User: The target is the large ribosomal subunit protein uL24, from the Terrabacteria group. The site spans several strands and neighbouring loops, mixing hydrophobic side chains with lysines and arginines. The binder is a nanobody.

Target sequence: MRPKVHVKKGDEVLVIAGKDKGKRGKVQAVFPKEGRVIVEGVNIVKRHVRPNPQMMQGGIIEKPAPIHASNVMIWCSNCNAPRRINKRSENGKKVRVCNKCGTSFDD

Starting nanobody: QLQLVESGGGLVQAGGSMRLSCAASGFSDDITFGWHRQAPGKQRELVAKIYITVIEYDDSVKGRFTISRDNTKNTVYLQMNSLKVEDTAVYYCAAGDIRDWDEFAYWGQGTQVTVSS

Computed backbone of the complex, before any changes:
């Protein structure tokens, strides 16, 4: 059994390590096998794109690159704070909840 | 060596203002800092905490107290306005890891704040 990434696409997270610590953003993608995530506005890298049929002029684009999931904590909007995640059974399904206030992170 | 030293406490009249300082030596810039207080016969309670730009206040001090951090001086401040007699307590500076948002491992000696009516 392999460990799961603790956050999902759409979660708000706080970056707690690396050059982007202190930044908040929504999770745009999750890579469970690598234990990595893409977070909006975090780990922005520049790509030099040469002219091609889709981008006739070419240029430099910026986009977020993956970071390790251990570098983020989920943000609880009810607490307005970074939190740990607990699991609770609801209607036969496990849901992720705030460890402090119990608000669900799952819709 | 890790050290937290509070200063700025004293006697102030109700409605007054006071600023506490916490000199934080030996800590990195990515540490969570907090102010806690303990009134006589009561348990120590959180007042405010700060991690980079993330700030939390206890409801009893929201709008009256402001926590801030000056990384160039390695100092954490607590600006206390509109002070009430209920704010009388020993105020402690504390430091901890962001992963333990509600816990603090390092504590200062405390500074007394007394609010008279």
């Amino acid at each position: 059994m392999r460990p799961k990434v603790h956050v999902k696409k759409g979660d708000e997270v706080l970056v707690i390590a690396g050059k982007d610590k202190g930044k908040r953003g929504k999770v745009q993608a999750v890579f469970p096998k690598e234990g990595r995530v893409i977070v909006e506005g975090v780990n922005i890298v520049k790509r030099h794109v040469r002219p091609n049929p889709q981008m006739m002029q070419g240029g430099i684009i910026e986009k977020p690159a993956p970071i390790h999931a251990s570098n983020v904590m989920i943000w609880c909007s009810n607490c307005n704070a970074p939190r740990r995640i607990n699991k609770r059974s609801e209607n036969g399904k496990k849901v992720r909840v705030c460890n402090k206030c119990g608000t669900s992170f799952d819709d | 060596q890790l050290q937290l030293v509070e200063s700025g406490g004293g006697l102030v009249q109700a409605g007054g203002s006071m600023r506490l300082s916490c000199a934080a030596s030996g800590f990195s810039d990515d540490i969570t800092f907090g102010w806690h207080r303990q009134a006589p016969g009561k348990q120590r309670e959180l007042v405010a905490k700060i991690y980079i730009t993330v700030i939390e206040y206890d409801d009893s001090v929201k709008g009256r107290f402001t926590i801030s951090r000056d990384n160039t001086k390695n100092t954490v401040y607590l600006q206390m306005n509109s002070l009430k007699v209920e704010d009388t307590a020993v105020y402690y500076c504390a430091a901890g890891d962001i992963r333990d948002w509600d816990e603090f491992a390092y504590w200062g000696q405390g500074t007394q704040v007394t609010v008279s009516s």

Advisor: Every structure and effect on binding here is a model's prediction, with no assay behind it. Numbering runs sequentially along each chain, not by an antibody scheme. Each candidate carries mutations in the nanobody and is compared with the baseline, the best design so far.

User: Asp30 in CDR1 forms a salt bridge with target Lys21, while Arg99 in CDR3 touches target Ile16 and makes a backbone hydrogen bond to target Arg84. Do tryptophan in place of Asp30 and aspartate in place of Arg99 undermine the baseline?

Advisor: Yes, they severely undermine predicted binding, and no reliable pose emerges. Losing a charge pair or arginine's long packing surface could be responsible.

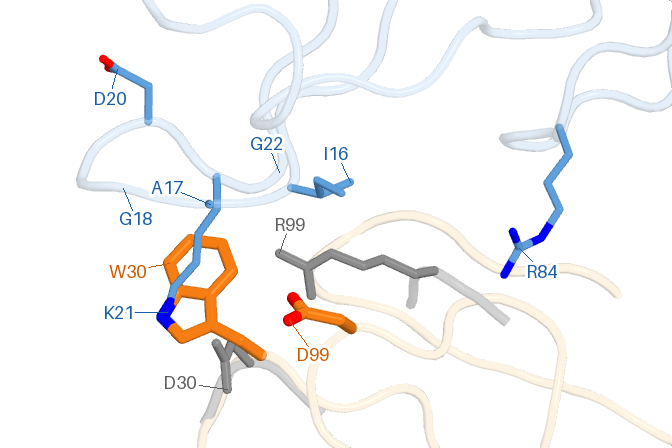
Tryptophan in place of Asp30 and aspartate in place of Arg99, laid onto the baseline pose, with old side chains gray, new ones orange, and target residues including Ile16, Lys21 and Arg84 blue. These views use one predicted model apiece and draw its polar contacts as dashes; the description keeps to bonds found in a majority of the models.

User: Ile98 in CDR3 rests against target Ile16. How does methionine in place of Ile98 change binding?

Advisor: It sharply erodes predicted binding, leaving the pose uncertain. Methionine is also hydrophobic, so isoleucine's compact, branched shape probably matters.

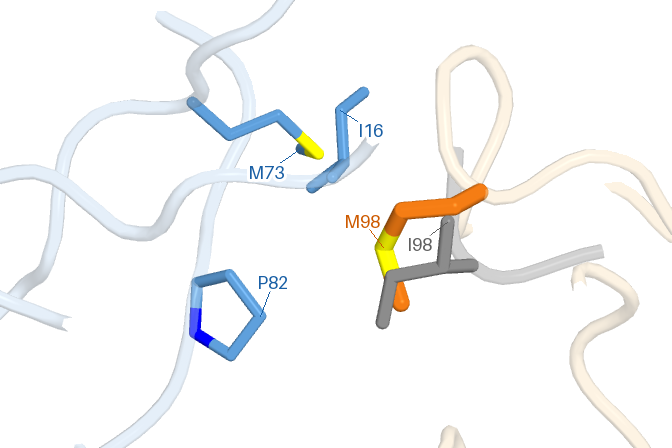
Methionine in place of Ile98, near target Ile16, Met73 and Pro82.

User: Asp29 pairs with target Lys21, and Tyr51 in CDR2 touches target Leu14 and hydrogen-bonds to the backbone of target Ile16. Would a candidate with glutamine in place of Asp29 and leucine in place of Tyr51 bind less well?

Advisor: Yes, far less well in the prediction, with no dependable placement. A charge and an aromatic ring disappear together, so neither loss can be singled out.

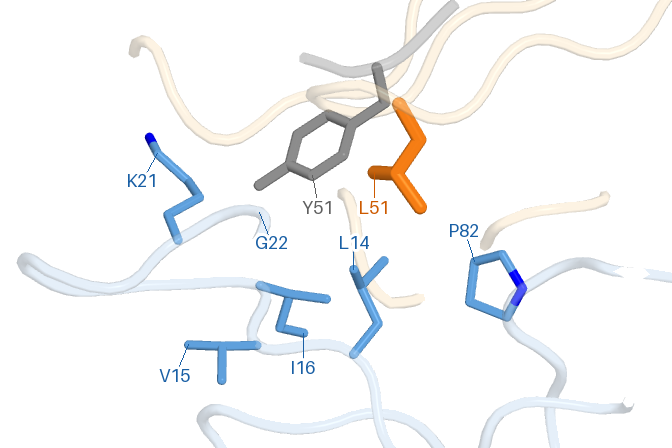
Leucine in place of Tyr51, near target Leu14, Ile16 and Gly22.

User: Is a candidate with asparagine in place of Asp30 and histidine in place of Tyr51 worse, given the old residues' contacts with target Lys21, Leu14 and Ile16?

Advisor: Yes, it is predicted to be worse, and its pose is unresolved. Asparagine lacks the charge, and histidine's smaller, more polar ring may cover target Leu14 less well.

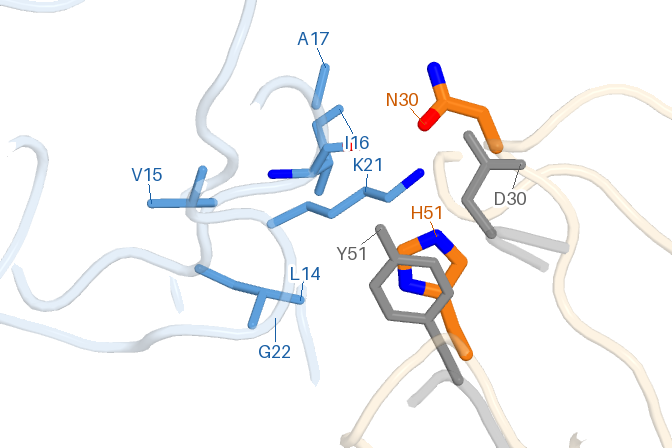
Histidine in place of Tyr51 and asparagine in place of Asp30, near target Leu14, Ile16 and Lys21.

User: Glu56 in CDR2 grazes target Ala81 and Arg83, and Trp101 in CDR3 lies on target Ala81 and Pro82. Do lysine in place of Glu56 and leucine in place of Trp101 undermine the baseline?

Advisor: Yes, modelled binding suffers greatly, with no trustworthy pose. Lysine might repel target Arg83, and leucine offers less surface than tryptophan.

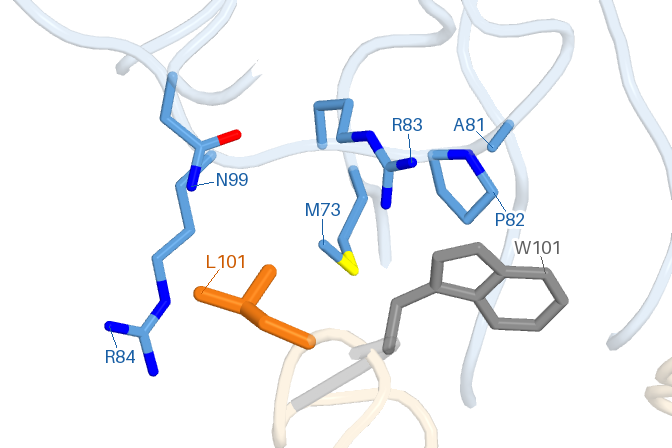
Leucine in place of Trp101, near target Ala81, Pro82 and Arg83.

User: Tyr51 and Val54 in CDR2 both touch target Leu14, and Val54 also meets target Trp75. How do arginine in place of Tyr51 and tyrosine in place of Val54 change binding?

Advisor: They erode predicted binding heavily. The new contacts are unclear, but this hydrophobic patch may resist a buried charge, extra bulk or both.

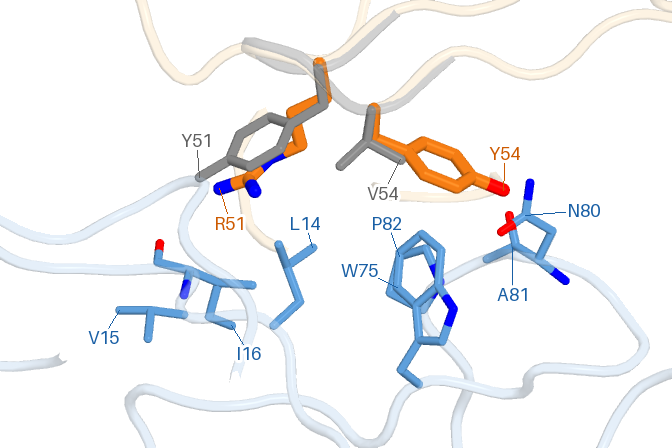
Arginine in place of Tyr51 and tyrosine in place of Val54, laid onto the baseline pose near target Leu14 and Trp75.

User: Arg99 contacts target Ile16 and Arg84, and Trp101 covers target Ala81 and Pro82. Would a candidate with tryptophan in place of Arg99 and serine in place of Trp101 bind less well?

Advisor: Yes, it is expected to bind far less well, and it has no settled pose. A ring added at 99 apparently cannot make up for the two side chains removed.

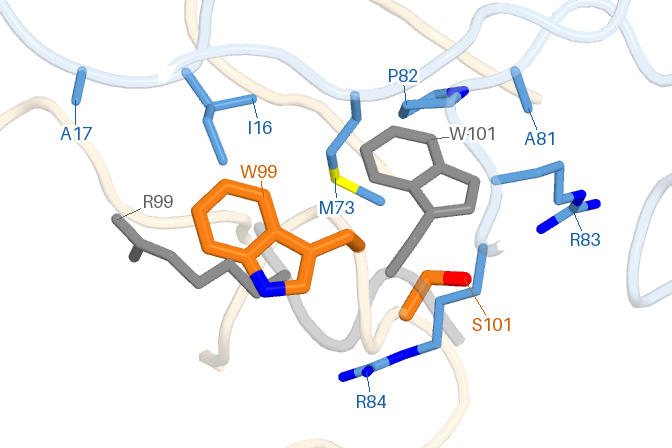
Tryptophan in place of Arg99 and serine in place of Trp101, laid onto the baseline pose near target Ile16 and Pro82.

User: Glu56 only brushes target Ala81 and Arg83. Does leucine in place of Glu56 undermine what the baseline does well?

Advisor: No, it is predicted to build on it, and this candidate becomes the baseline. Leu56 makes no lasting target contact, but the nanobody's Ile98 gains packing against target Leu14 and Pro82, so the benefit may be indirect.

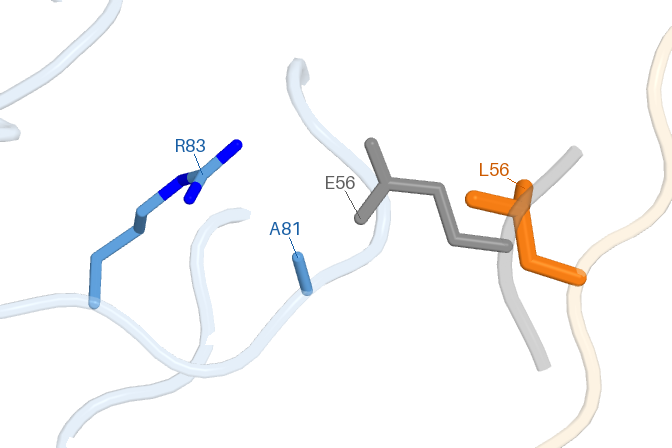
Leucine in place of Glu56, near target Ala81 and Arg83.

User: Ile98 now sits against target Leu14, Ile16 and Pro82. How does tyrosine in place of Ile98 change binding?

Advisor: It erodes computed binding drastically, and the nanobody cannot be placed reliably. As with methionine, the likely problem is shape: a longer side chain may not fit among these residues.

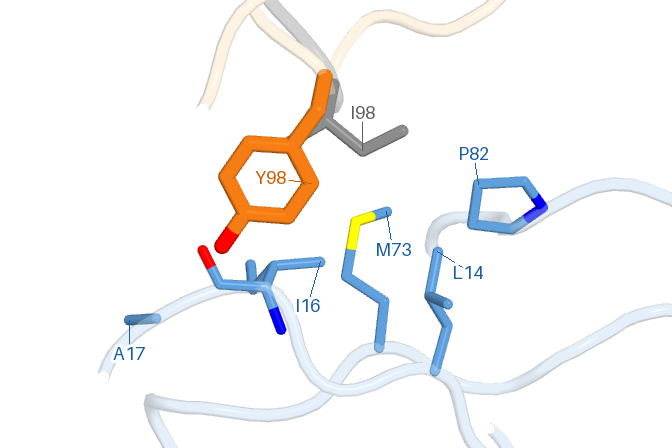
Tyrosine in place of Ile98, laid onto the baseline pose near target Leu14, Ile16 and Pro82.

User: Asp30 leans on target Lys21, and Trp101 on target Ala81 and Pro82. Would a candidate with phenylalanine in place of Asp30 and isoleucine in place of Trp101 bind less well?

Advisor: Yes, much less well by prediction. Phe30 reaches target Ile16, Ala17 and Lys21, but Ile101 only skims its patch. The nanobody's Tyr51 shifts toward target Asn80 and Ala81, and both it and Ile98 lose target Leu14. The new packing seems not to repay that disruption.

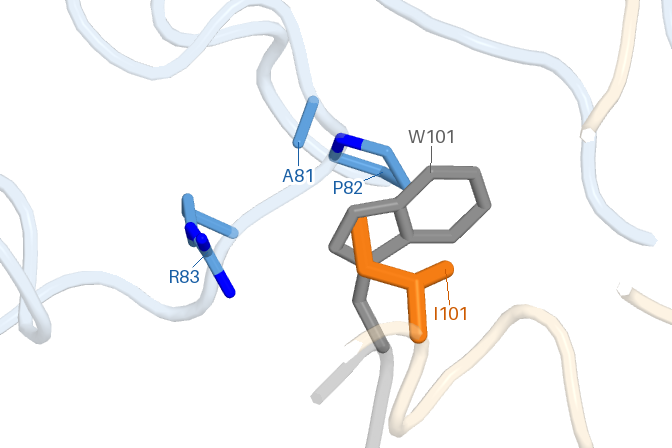
Isoleucine in place of Trp101, near target Ala81, Pro82 and Arg83.

User: Thr32 in CDR1 has no consistent target contact, while Tyr51 touches target Leu14. Is a candidate with alanine in place of Thr32 and tryptophan in place of Tyr51 worse at binding?

Advisor: No, it is predicted to be better, and both mutations enter the baseline. Trp51 spreads across target Leu14, Ile16 and Gly22, while Ala32 stays out of contact. Elsewhere, Arg99 gains a hydrogen bond to the backbone of target Ser70, though some packing is lost and the nanobody's Lys49 nears the like-charged target Arg83. The broader ring plausibly covers the hydrophobic patch better, but its effect cannot be separated from alanine's.

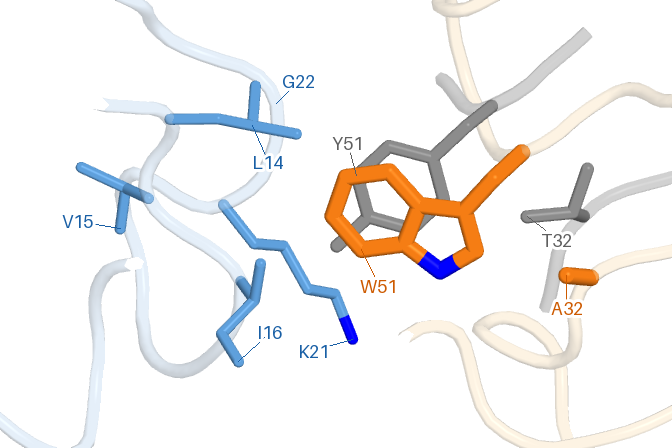
Tryptophan in place of Tyr51 and alanine in place of Thr32, with target Leu14, Ile16 and Gly22.

User: Asp100 in CDR3 forms a salt bridge with target Arg84, and Trp101 rests on target Pro82. Do glutamate in place of Asp100 and isoleucine in place of Trp101 undermine the baseline?

Advisor: Yes, they undermine predicted binding. Both contacts survive, but Arg99 loses its hydrogen bond to target Ser70. The longer acid or the smaller hydrophobic residue may shift the loop.

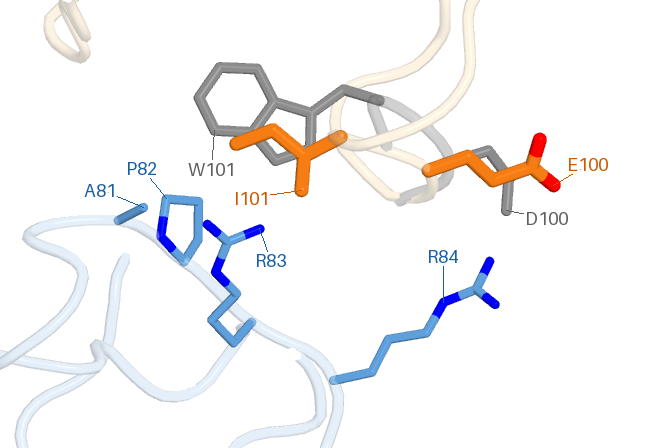
Isoleucine in place of Trp101 and glutamate in place of Asp100, near target Pro82 and Arg84.

User: Ile52 in CDR2 lies against target Lys21. How does valine in place of Ile52 change binding?

Advisor: It leaves predicted binding about as is, so the baseline keeps isoleucine. Valine holds the same contact, and extra packing by its CDR2 neighbours may offset the loss of Asp30's salt bridge to target Lys21.

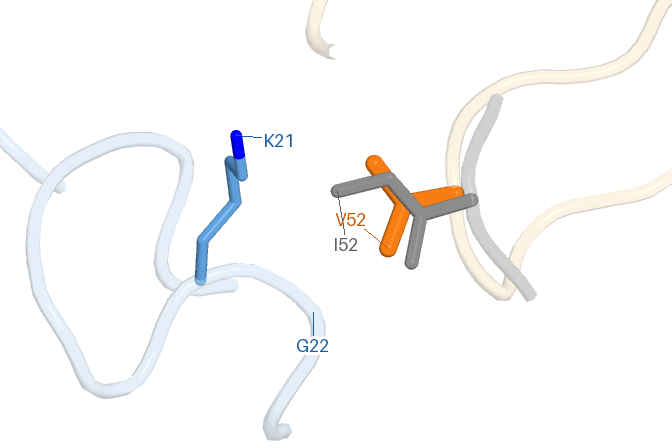
Valine in place of Ile52, near target Lys21 and Gly22.

User: Asp30 pairs with target Lys21, and Trp51 covers target Leu14, Ile16 and Gly22. Would a candidate with leucine in place of Asp30 and glutamate in place of Trp51 bind less well?

Advisor: Yes, far less well as modelled, with no credible pose. A carboxylate probably suits the hydrophobic patch poorly, and leucine cannot form a salt bridge.

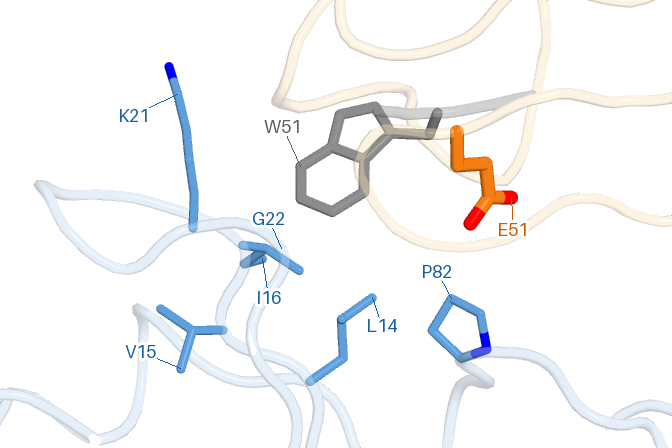
Glutamate in place of Trp51, laid onto the baseline pose near target Leu14, Ile16 and Gly22.

User: Neither Ile31 in CDR1 nor Ile55 in CDR2 keeps contact with the target. Is a candidate with tyrosine in place of Ile31 and threonine in place of Ile55 worse?

Advisor: Yes, its predicted binding is far worse. Neither new residue engages the target. Asp30 loses its hold on target Lys21, while Asp102 gains a salt bridge to target Lys100. The contacts do not fully explain the drop; one or both isoleucines may support loop shape.

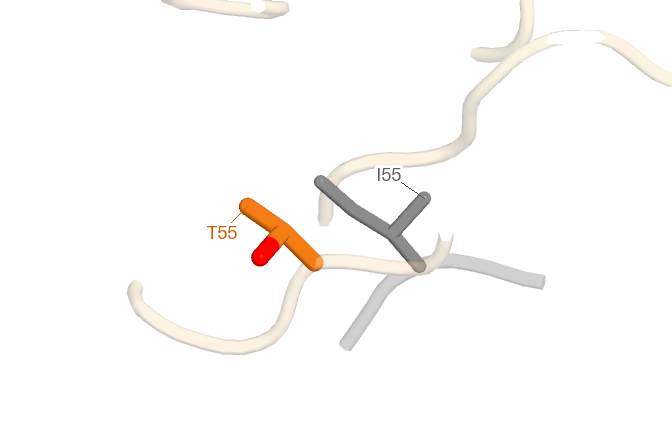
Threonine in place of Ile55, with no target residue close enough to draw.

User: Asp30 bridges to target Lys21, and Val54 meets target Leu14 and Trp75. Do glutamate in place of Asp30 and methionine in place of Val54 undermine the baseline?

Advisor: Yes, they undermine computed binding badly. Met54 keeps both partners, but Glu30 hardly meets target Lys21, and Ile98 loses target Pro82. Longer side chains may upset the fit even when their chemistry is similar.

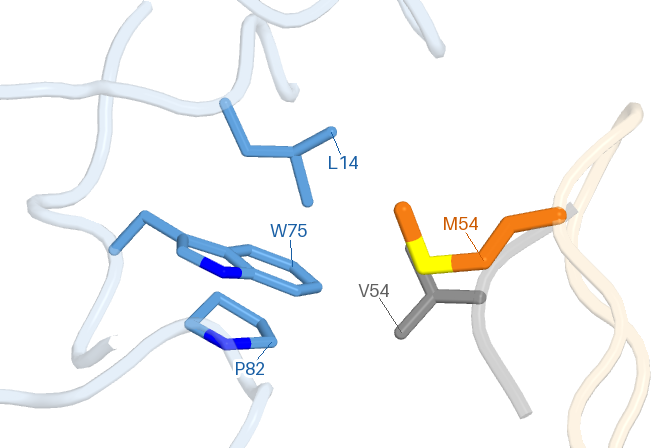
Methionine in place of Val54, near target Leu14, Trp75 and Pro82.

User: With Asp30 on target Lys21 and Trp101 on target Pro82, how do asparagine in place of Asp30 and glutamate in place of Trp101 change binding?

Advisor: They erode predicted binding steeply and leave the pose in doubt. Giving up the salt bridge, the ring against proline or both is the likely cost.

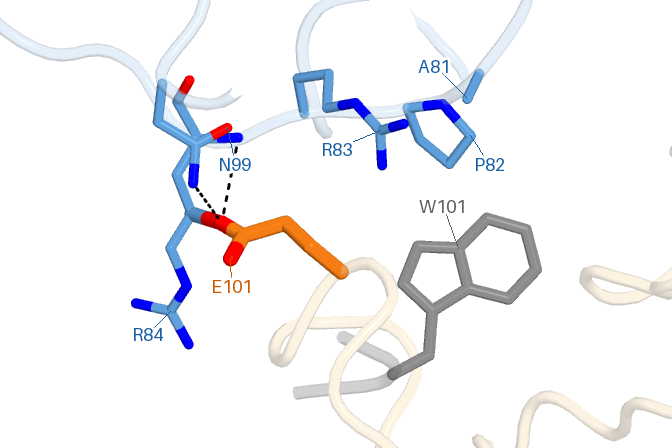
Glutamate in place of Trp101, near target Pro82, Arg83 and Arg84.

User: Ser28 in CDR1 has no stable target contact, and Leu56 just grazes target Cys79 and Arg83. Would a candidate with threonine in place of Ser28 and glutamate in place of Leu56 bind less well?

Advisor: No, it is predicted to bind better, and both mutations are kept. Thr28 stays off the target, Glu56 forms a salt bridge with target Arg83, and Asp102 gains a hydrogen bond to target Asn99. Leucine beats glutamate in the starting design, where that bridge is absent, so glutamate's value may depend on its surroundings. Threonine may also contribute.

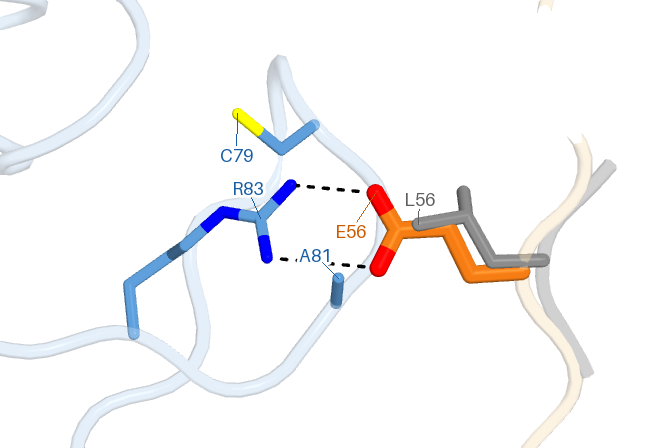
Glutamate in place of Leu56, near target Cys79, Ala81 and Arg83.

User: Which design comes out best overall?

Advisor: That candidate does, with predicted binding far better than the start's. It carries threonine in place of Ser28, alanine in place of Thr32 and tryptophan in place of Tyr51, with position 56 back at glutamate.

Final nanobody: QLQLVESGGGLVQAGGSMRLSCAASGFTDDIAFGWHRQAPGKQRELVAKIWITVIEYDDSVKGRFTISRDNTKNTVYLQMNSLKVEDTAVYYCAAGDIRDWDEFAYWGQGTQVTVSS

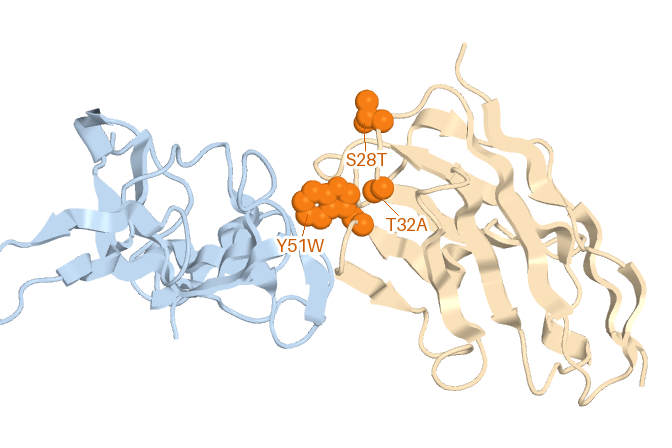
The whole final complex, with the target pale blue, the nanobody pale orange and side chains that differ from the start as orange spheres.

User: What does this target want from a binder?

Advisor: The predictions favor a closely fitted hydrophobic centre. On the nanobody, that means a broad ring at 51 over target Leu14, Ile16 and Gly22, a compact valine at 54 against target Leu14 and Trp75, isoleucine at 98 on target Ile16, and tryptophan at 101 on target Pro82. Position 52 accepts isoleucine or valine.

Around that centre, they favor acids facing the target's basic residues: Asp30 toward target Lys21, and Glu56 and Asp102 toward target Arg83. Arg99 adds packing on target Ile16 and a backbone hydrogen bond to target Arg84.

They disfavor longer side chains at 98 or 54, charged or smaller residues at 51 or 101, and replacing Asp30 or the isoleucines at 31 and 55. Of those warnings, only the one for position 98 rests on single mutations; the others come from pairs and are less certain.